The target is a DUF4102 domain-containing protein from Bradyrhizobium.

Target sequence: MAEGDPIRIIPHRGVDDDCGSVEVWFADGRKSVRFYWDNLVSRRLNPNTVTREQAIEKATALARAELDKLDNPE

Starting nanobody, numbered sequentially along the chain: QVQLQESGGGLVQPGGSLRLSCAASGFTVRLSIMSWVRQAPGEGREWVSGINPLLGEIDYADSVKGRFTIARDNVKNTLYLLMDSLKSDDTAVYYCAKGRGFLLTDDLSTLDSWGQGTQVTVSS

Predicted starting complex, target first:
């Protein structure tokens, strides 16, 4: 684990291997953002619940955008 | 502008070691998928190793697993490839490359920025 990382992506397993969440964690103490996923179409009750790949994509986009703000404040 | 510059190549004997460096500018390596790719004379490009630092994922081609180590230095914004137990088959131009994706893959079409390459020659 690299010391001093301001933003990390942390995968979490759900009740089985076909569901879980991907957390964007902030070193500054801000509340984490979680993207819930379920790879079984029949279990996706919320239209915002996505596949694991989509959750990772959303988490990555958020992490990159937030780091860009830290590196390039307006 | 994304820029990648490799260094550290050279001539080594079989069994030798080298450390390749890839200095990056215009983006941060700590959040980026990064890969090493090599091209032997007269051959196509071969994915060697990659890192997704956000997910903590590292992978290697079977041909180099156990001999090569990918690493990064976030302060220097630099990617490394530590090569041990070098063989003549490792002779190639080694490229550092950045992916725009979010998952580690050996598919070279996902790499959108490339360095100029550094020559590694393993010869007795």

All structures and effects on binding described here are computational estimates, and none has been tested by experiment.

The first mutant, S32→Y in CDR1 of the nanobody, is superior to the starting design by the score. The starting design cannot be placed on the target with confidence, whereas the mutant adopts a defined pose in which Y32 lies against target R64. An aromatic ring offers the long arginine side chain a broad surface that serine lacks, which probably helps to settle the complex. This mutant becomes the parent sequence, the running best on which further substitutions are made.

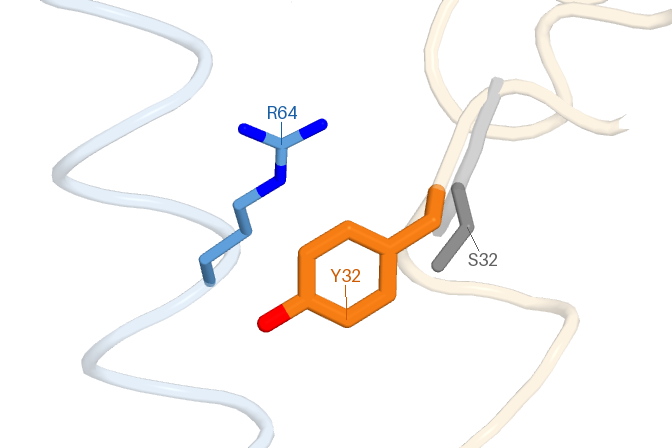
The S32→Y site beside target R64, with the old side chain in gray, the new one in orange and the target in blue. These views use one predicted model apiece and draw its polar contacts as dashes; the description keeps to bonds found in a majority of the models.

With F102→R in CDR3, predicted affinity falls sharply. In the parent sequence, F102 rests on a target helix, touching E53, I56, E57 and T60, and with arginine there is no reliable pose. Although a positive charge might seem suited to the two glutamates, the site appears to depend more on a ring that covers I56 and the nonpolar parts of its neighbors. F102 is retained.

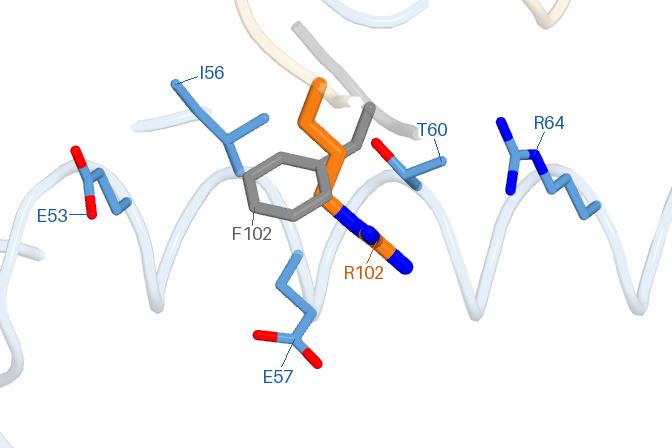
F102→R with target E53, I56, E57, T60 and R64.

The CDR2 mutant L54→Y is inferior by the score. Binder L54 forms a backbone-to-backbone hydrogen bond with I9 on a target strand, and it packs against both I9 and the helical residue A63. The tyrosine mutant has no well-defined binding mode. Its longer, rigid side chain may fit poorly between strand and helix, and the substitution is not kept.

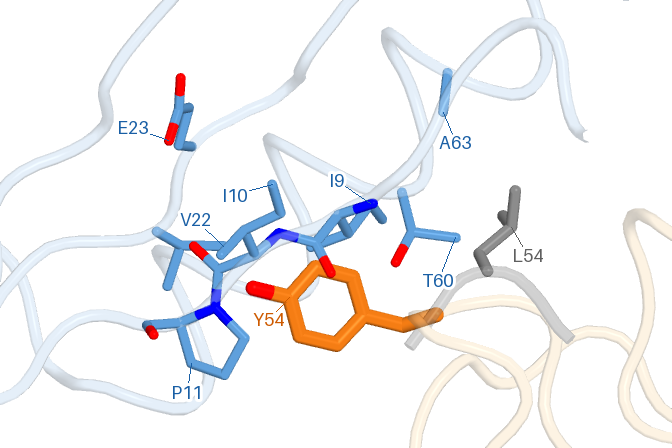
L54→Y laid onto the pose of the parent sequence, with target residues including I9, P11, V22, T60 and A63.

Predicted affinity also falls with F102→N. The binder's position becomes uncertain once the phenyl ring no longer covers target E53, I56, E57 and T60. Asparagine is small, polar and neutral, so its failure alongside arginine suggests that the shared problem is the loss of a flat hydrophobic surface. The contacts do not explain why the penalty is smaller here.

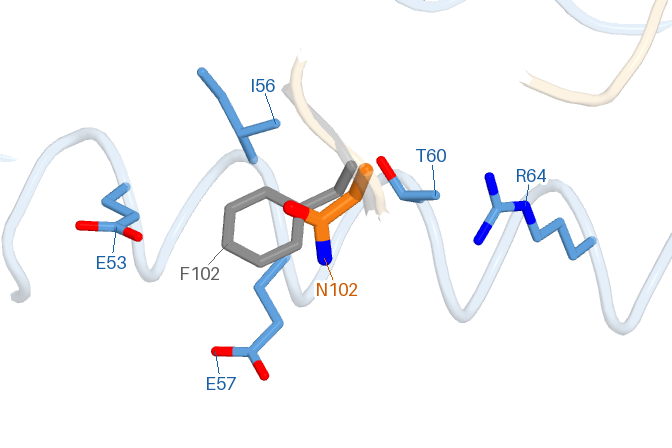
F102→N beside target E53, I56, E57, T60 and R64.

The double mutant G101→V/F102→K is far inferior to the parent sequence by the score. Before substitution, the backbone of binder G101 hydrogen-bonds to target R64 while F102 lies on the helix, and afterward no dependable pose is obtained. Valine could restrict a loop conformation that glycine allows, and lysine again removes the ring. The two effects cannot be separated, and neither substitution is carried forward.

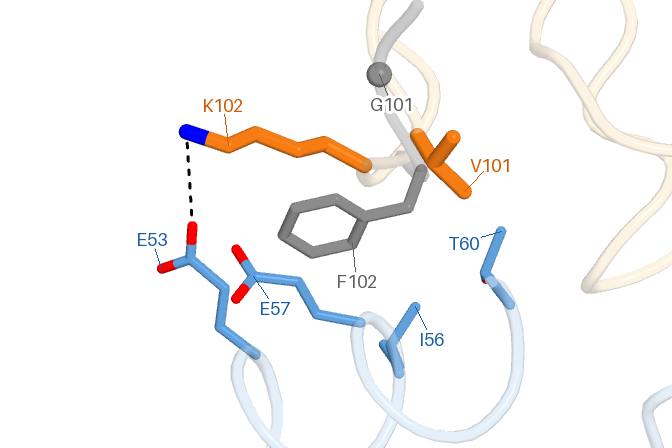
G101→V/F102→K with target E53, I56, E57 and T60.

L54→R causes a large fall in predicted affinity. The complex is too uncertain to show any counterpart of leucine's packing on target I9 and A63 or its backbone bond to I9. A likely reason is that arginine brings a long, charged side chain to a compact nonpolar site, where it would have to shed water with little in return.

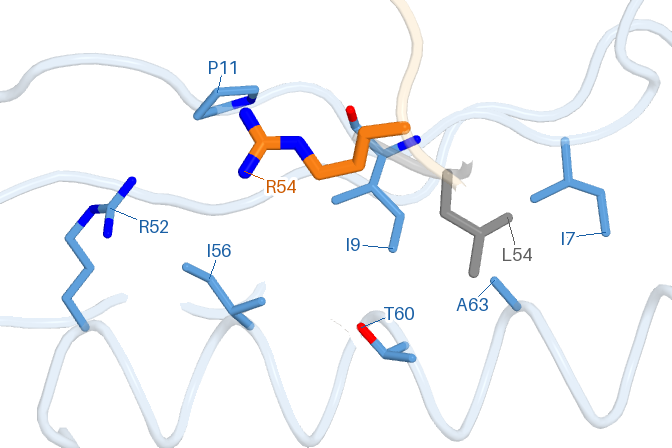
L54→R superimposed on the pose of the parent sequence, with target I7, I9, P11, R52, I56, T60 and A63.

The mutant L54→D is likewise much inferior by the score, and it has no settled position on the target. Aspartate branches at the same carbon as leucine and is no larger, so excess bulk is an unlikely cause. More plausibly, a carboxylate cannot replace the hydrophobic contact with target I9 and A63. The parent sequence keeps L54.

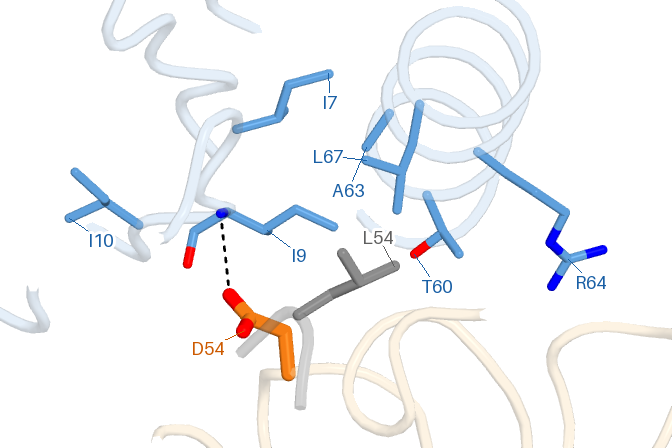
L54→D among target I7, I9, I10, T60, A63, R64 and L67.

For L55→F/F102→R, which alters CDR2 and CDR3 together, predicted affinity falls steeply. Binder L55 touches target I9 and I56 in the parent sequence, adjoining the patch covered by F102, but the mutant cannot be positioned reliably. Because F102→R alone already gives a large loss, this result says little about phenylalanine at position 55. Both substitutions are dropped.

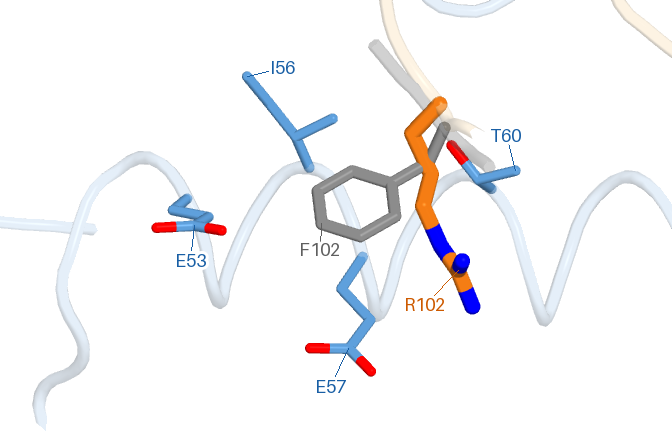
The F102→R substitution of the double mutant, with target E53, I56, E57 and T60.

With L31→T in CDR1, predicted affinity rises sharply. The residue keeps the same partners: like leucine, threonine hydrogen-bonds through its backbone to target R64 and lies against R64 and L67. The gains appear nearby, where binder T28 now forms a hydrogen bond with target D71 and binder R30 packs against target L67. The smaller, β-branched side chain may let the whole loop sit more favorably along the helix. L31→T joins S32→Y in the parent sequence.

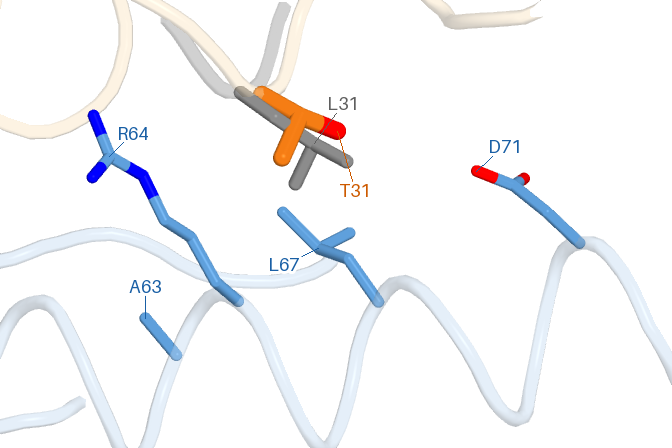
L31→T with target A63, R64, L67 and D71.

Against this new parent sequence, Y32→G/I33→L in CDR1 is far inferior by the score. Glycine makes no persistent target contact where tyrosine lay against R64, while binder residue 33 only grazes R64 as either isoleucine or leucine. Target D71 also loses its hydrogen bond with binder T28 and its salt bridge with binder R30. Removal of the ring, perhaps with added loop flexibility, is a plausible cause, although the pair does not isolate it. Neither substitution is kept.

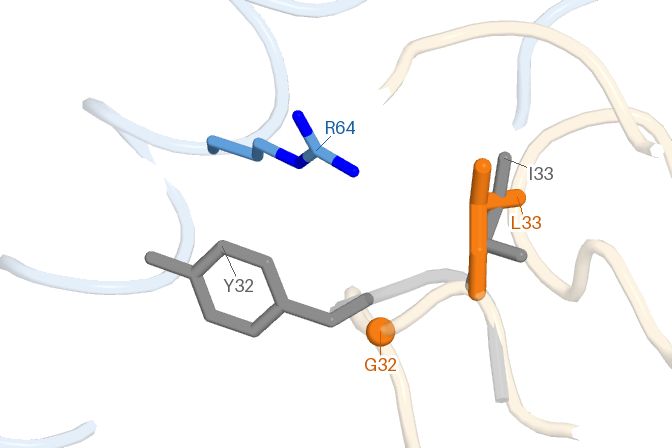
Y32→G/I33→L beside target R64.

Predicted affinity falls markedly for L54→T, and the modeled binder no longer has a clear orientation. Threonine is shorter than leucine, carries a hydroxyl and branches next to the backbone. It probably cannot reproduce leucine's fit against target I9 and A63, so avoiding charge and bulk does not seem sufficient at this position.

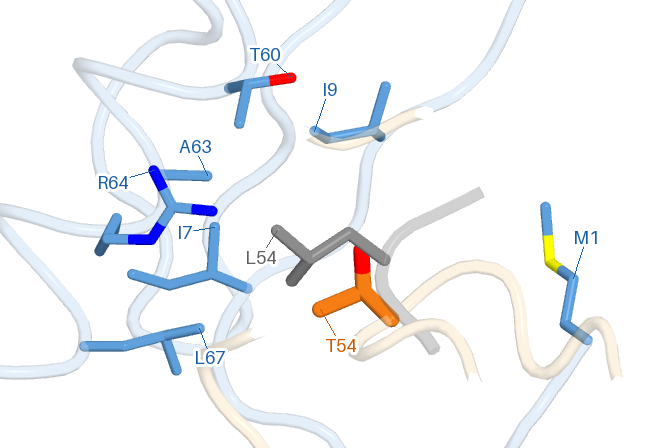
L54→T with target residues including I7, I9, T60, A63 and L67.

By the score, the single mutant Y32→N is greatly inferior to the parent sequence. Asparagine only brushes target R64, against which tyrosine packed, and the hydrogen bond from binder T28 to target D71 disappears. Since I33 is unchanged here, altering position 32 is enough to produce a large loss. The ring appears both to cover R64 and to help hold the rest of CDR1 in place, and Y32 stays.

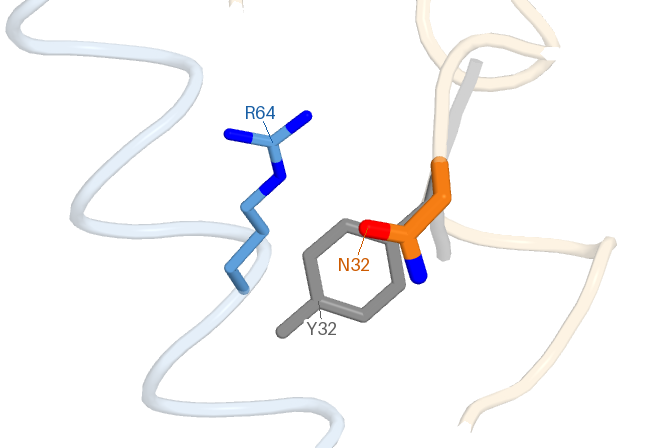
Y32→N next to target R64.

The substitution L54→I brings a large fall in predicted affinity. Isoleucine matches leucine in size and is similarly hydrophobic, yet the mutant yields no trustworthy pose. This points to shape as a requirement. Moving the branch toward the main chain may spoil the packing on target I9 and A63 or hinder the backbone hydrogen bond to I9. Leucine is again retained.

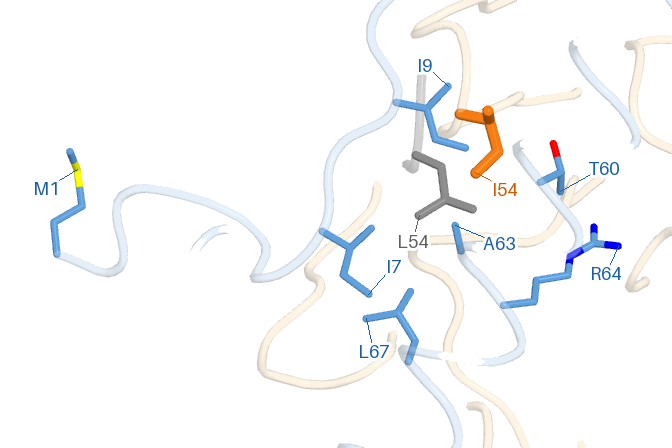
L54→I with target residues including I7, I9, T60, A63 and L67.

R30→V in CDR1 is far inferior by the score. Binder R30 lies against target P6 and L67 and forms a salt bridge with D71, whereas valine keeps only the contact with L67. Arginine seems to serve two purposes, supplying a long chain for packing and a terminal charge for the aspartate. A short hydrophobic residue provides only part of the packing, and R30 is kept.

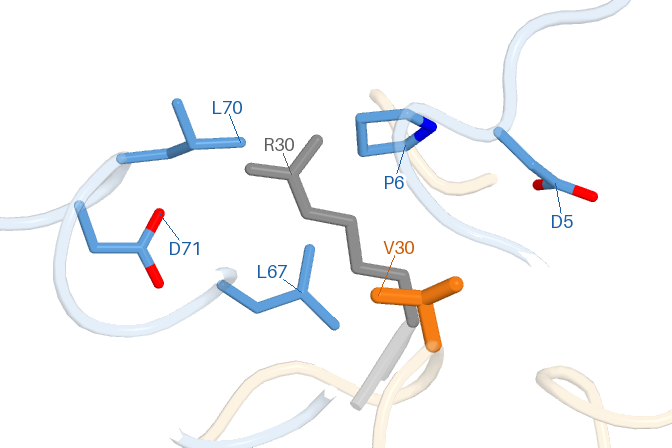
R30→V with target D5, P6, L67, L70 and D71.

With R100→P in CDR3, predicted affinity is essentially unchanged. Binder R100 makes only marginal contact with target R64, and in the mutant the backbone of P100 accepts a hydrogen bond from that residue. The arginine side chain therefore seems dispensable, although the contacts do not show why the added bond brings no net gain. The parent sequence is left as it is.

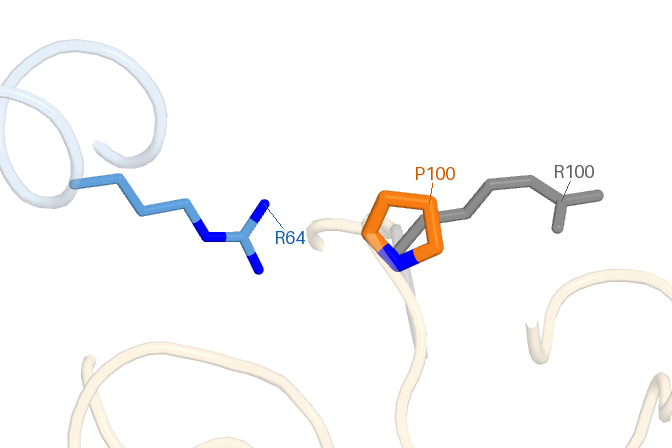
R100→P beside target R64.

The CDR2 mutant L55→W is strongly inferior by the score. In the current parent sequence, L55 rests against target I9, and with tryptophan the binding mode becomes uncertain. The indole is hydrophobic but much larger than leucine, and it may crowd the target strand where neighboring binder L54 makes its backbone bond. The substitution is discarded.

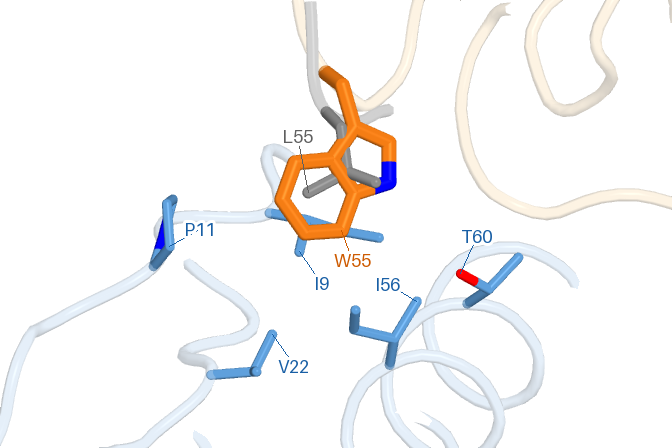
L55→W with target I9, P11, V22, I56 and T60.

For T28→H/G99→D, in CDR1 and CDR3 respectively, predicted affinity rises. H28 packs against target D71 in place of the hydrogen bond made by threonine. D99 lightly touches target R64, whereas glycine had no lasting contact with the target. Histidine may cover more surface, and aspartate may offer a favorable charge near the arginine, but neither is tested alone and the gain belongs to the pair. Both are carried forward.

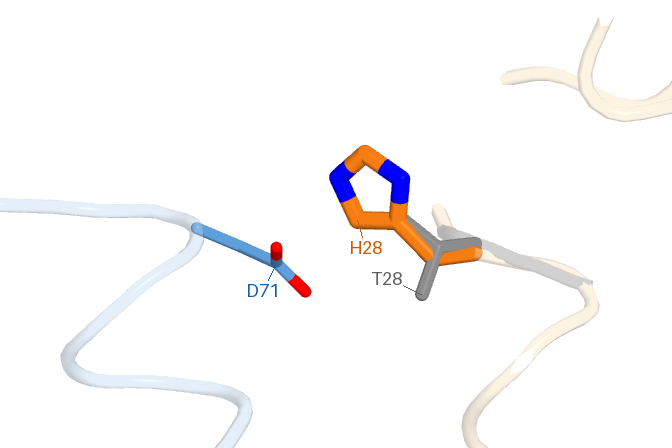
The T28→H substitution of the double mutant, with target D71.

The best design overall is T28→H/L31→T/S32→Y/G99→D, which is far superior to the starting nanobody by the score and has a confidently predicted interface.

Final sequence: QVQLQESGGGLVQPGGSLRLSCAASGFHVRTYIMSWVRQAPGEGREWVSGINPLLGEIDYADSVKGRFTIARDNVKNTLYLLMDSLKSDDTAVYYCAKDRGFLLTDDLSTLDSWGQGTQVTVSS

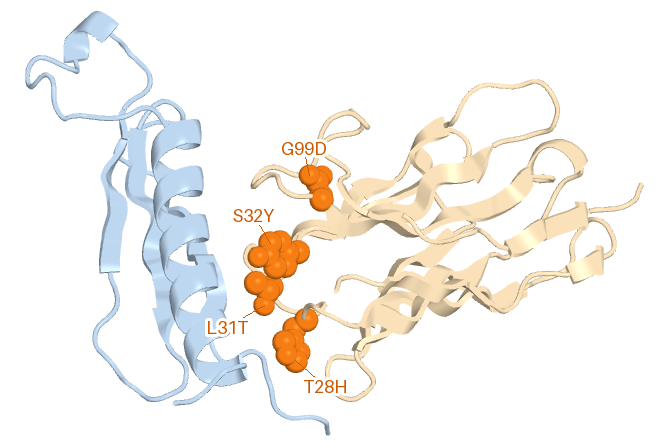
The whole final complex, with the target in pale blue, the binder in pale orange and the side chains that differ from the start as orange spheres.

The predictions favor a binder that covers the target's helical face from E53 to D71 while pairing with the strand at I9. Target R64 is central, forming hydrogen bonds with the backbones of binder T31 and G101 and lying against Y32. In CDR1, the preferred residues are an aromatic at 32, threonine rather than leucine at 31, and arginine at 30 to span target P6, L67 and D71. H28 and D99 are favored together, while position 100 accepts either arginine or proline. CDR2 does best with leucine at 54, against target I9 and A63, and with leucine rather than tryptophan at 55. In CDR3, the phenyl ring of F102 covers target E53, I56, E57 and T60. Binder L103 adds packing on target E53 and I56, and framework residues R72 and N74 engage target D5 through a salt bridge and a hydrogen bond, though these positions are not varied.

The same predictions argue against small side chains at binder position 32, a short nonpolar one at 30, and charged or polar replacements at 102, despite the nearby target glutamates. Position 54 appears especially sensitive to shape, since every alternative tried there, even isoleucine, lowers predicted affinity.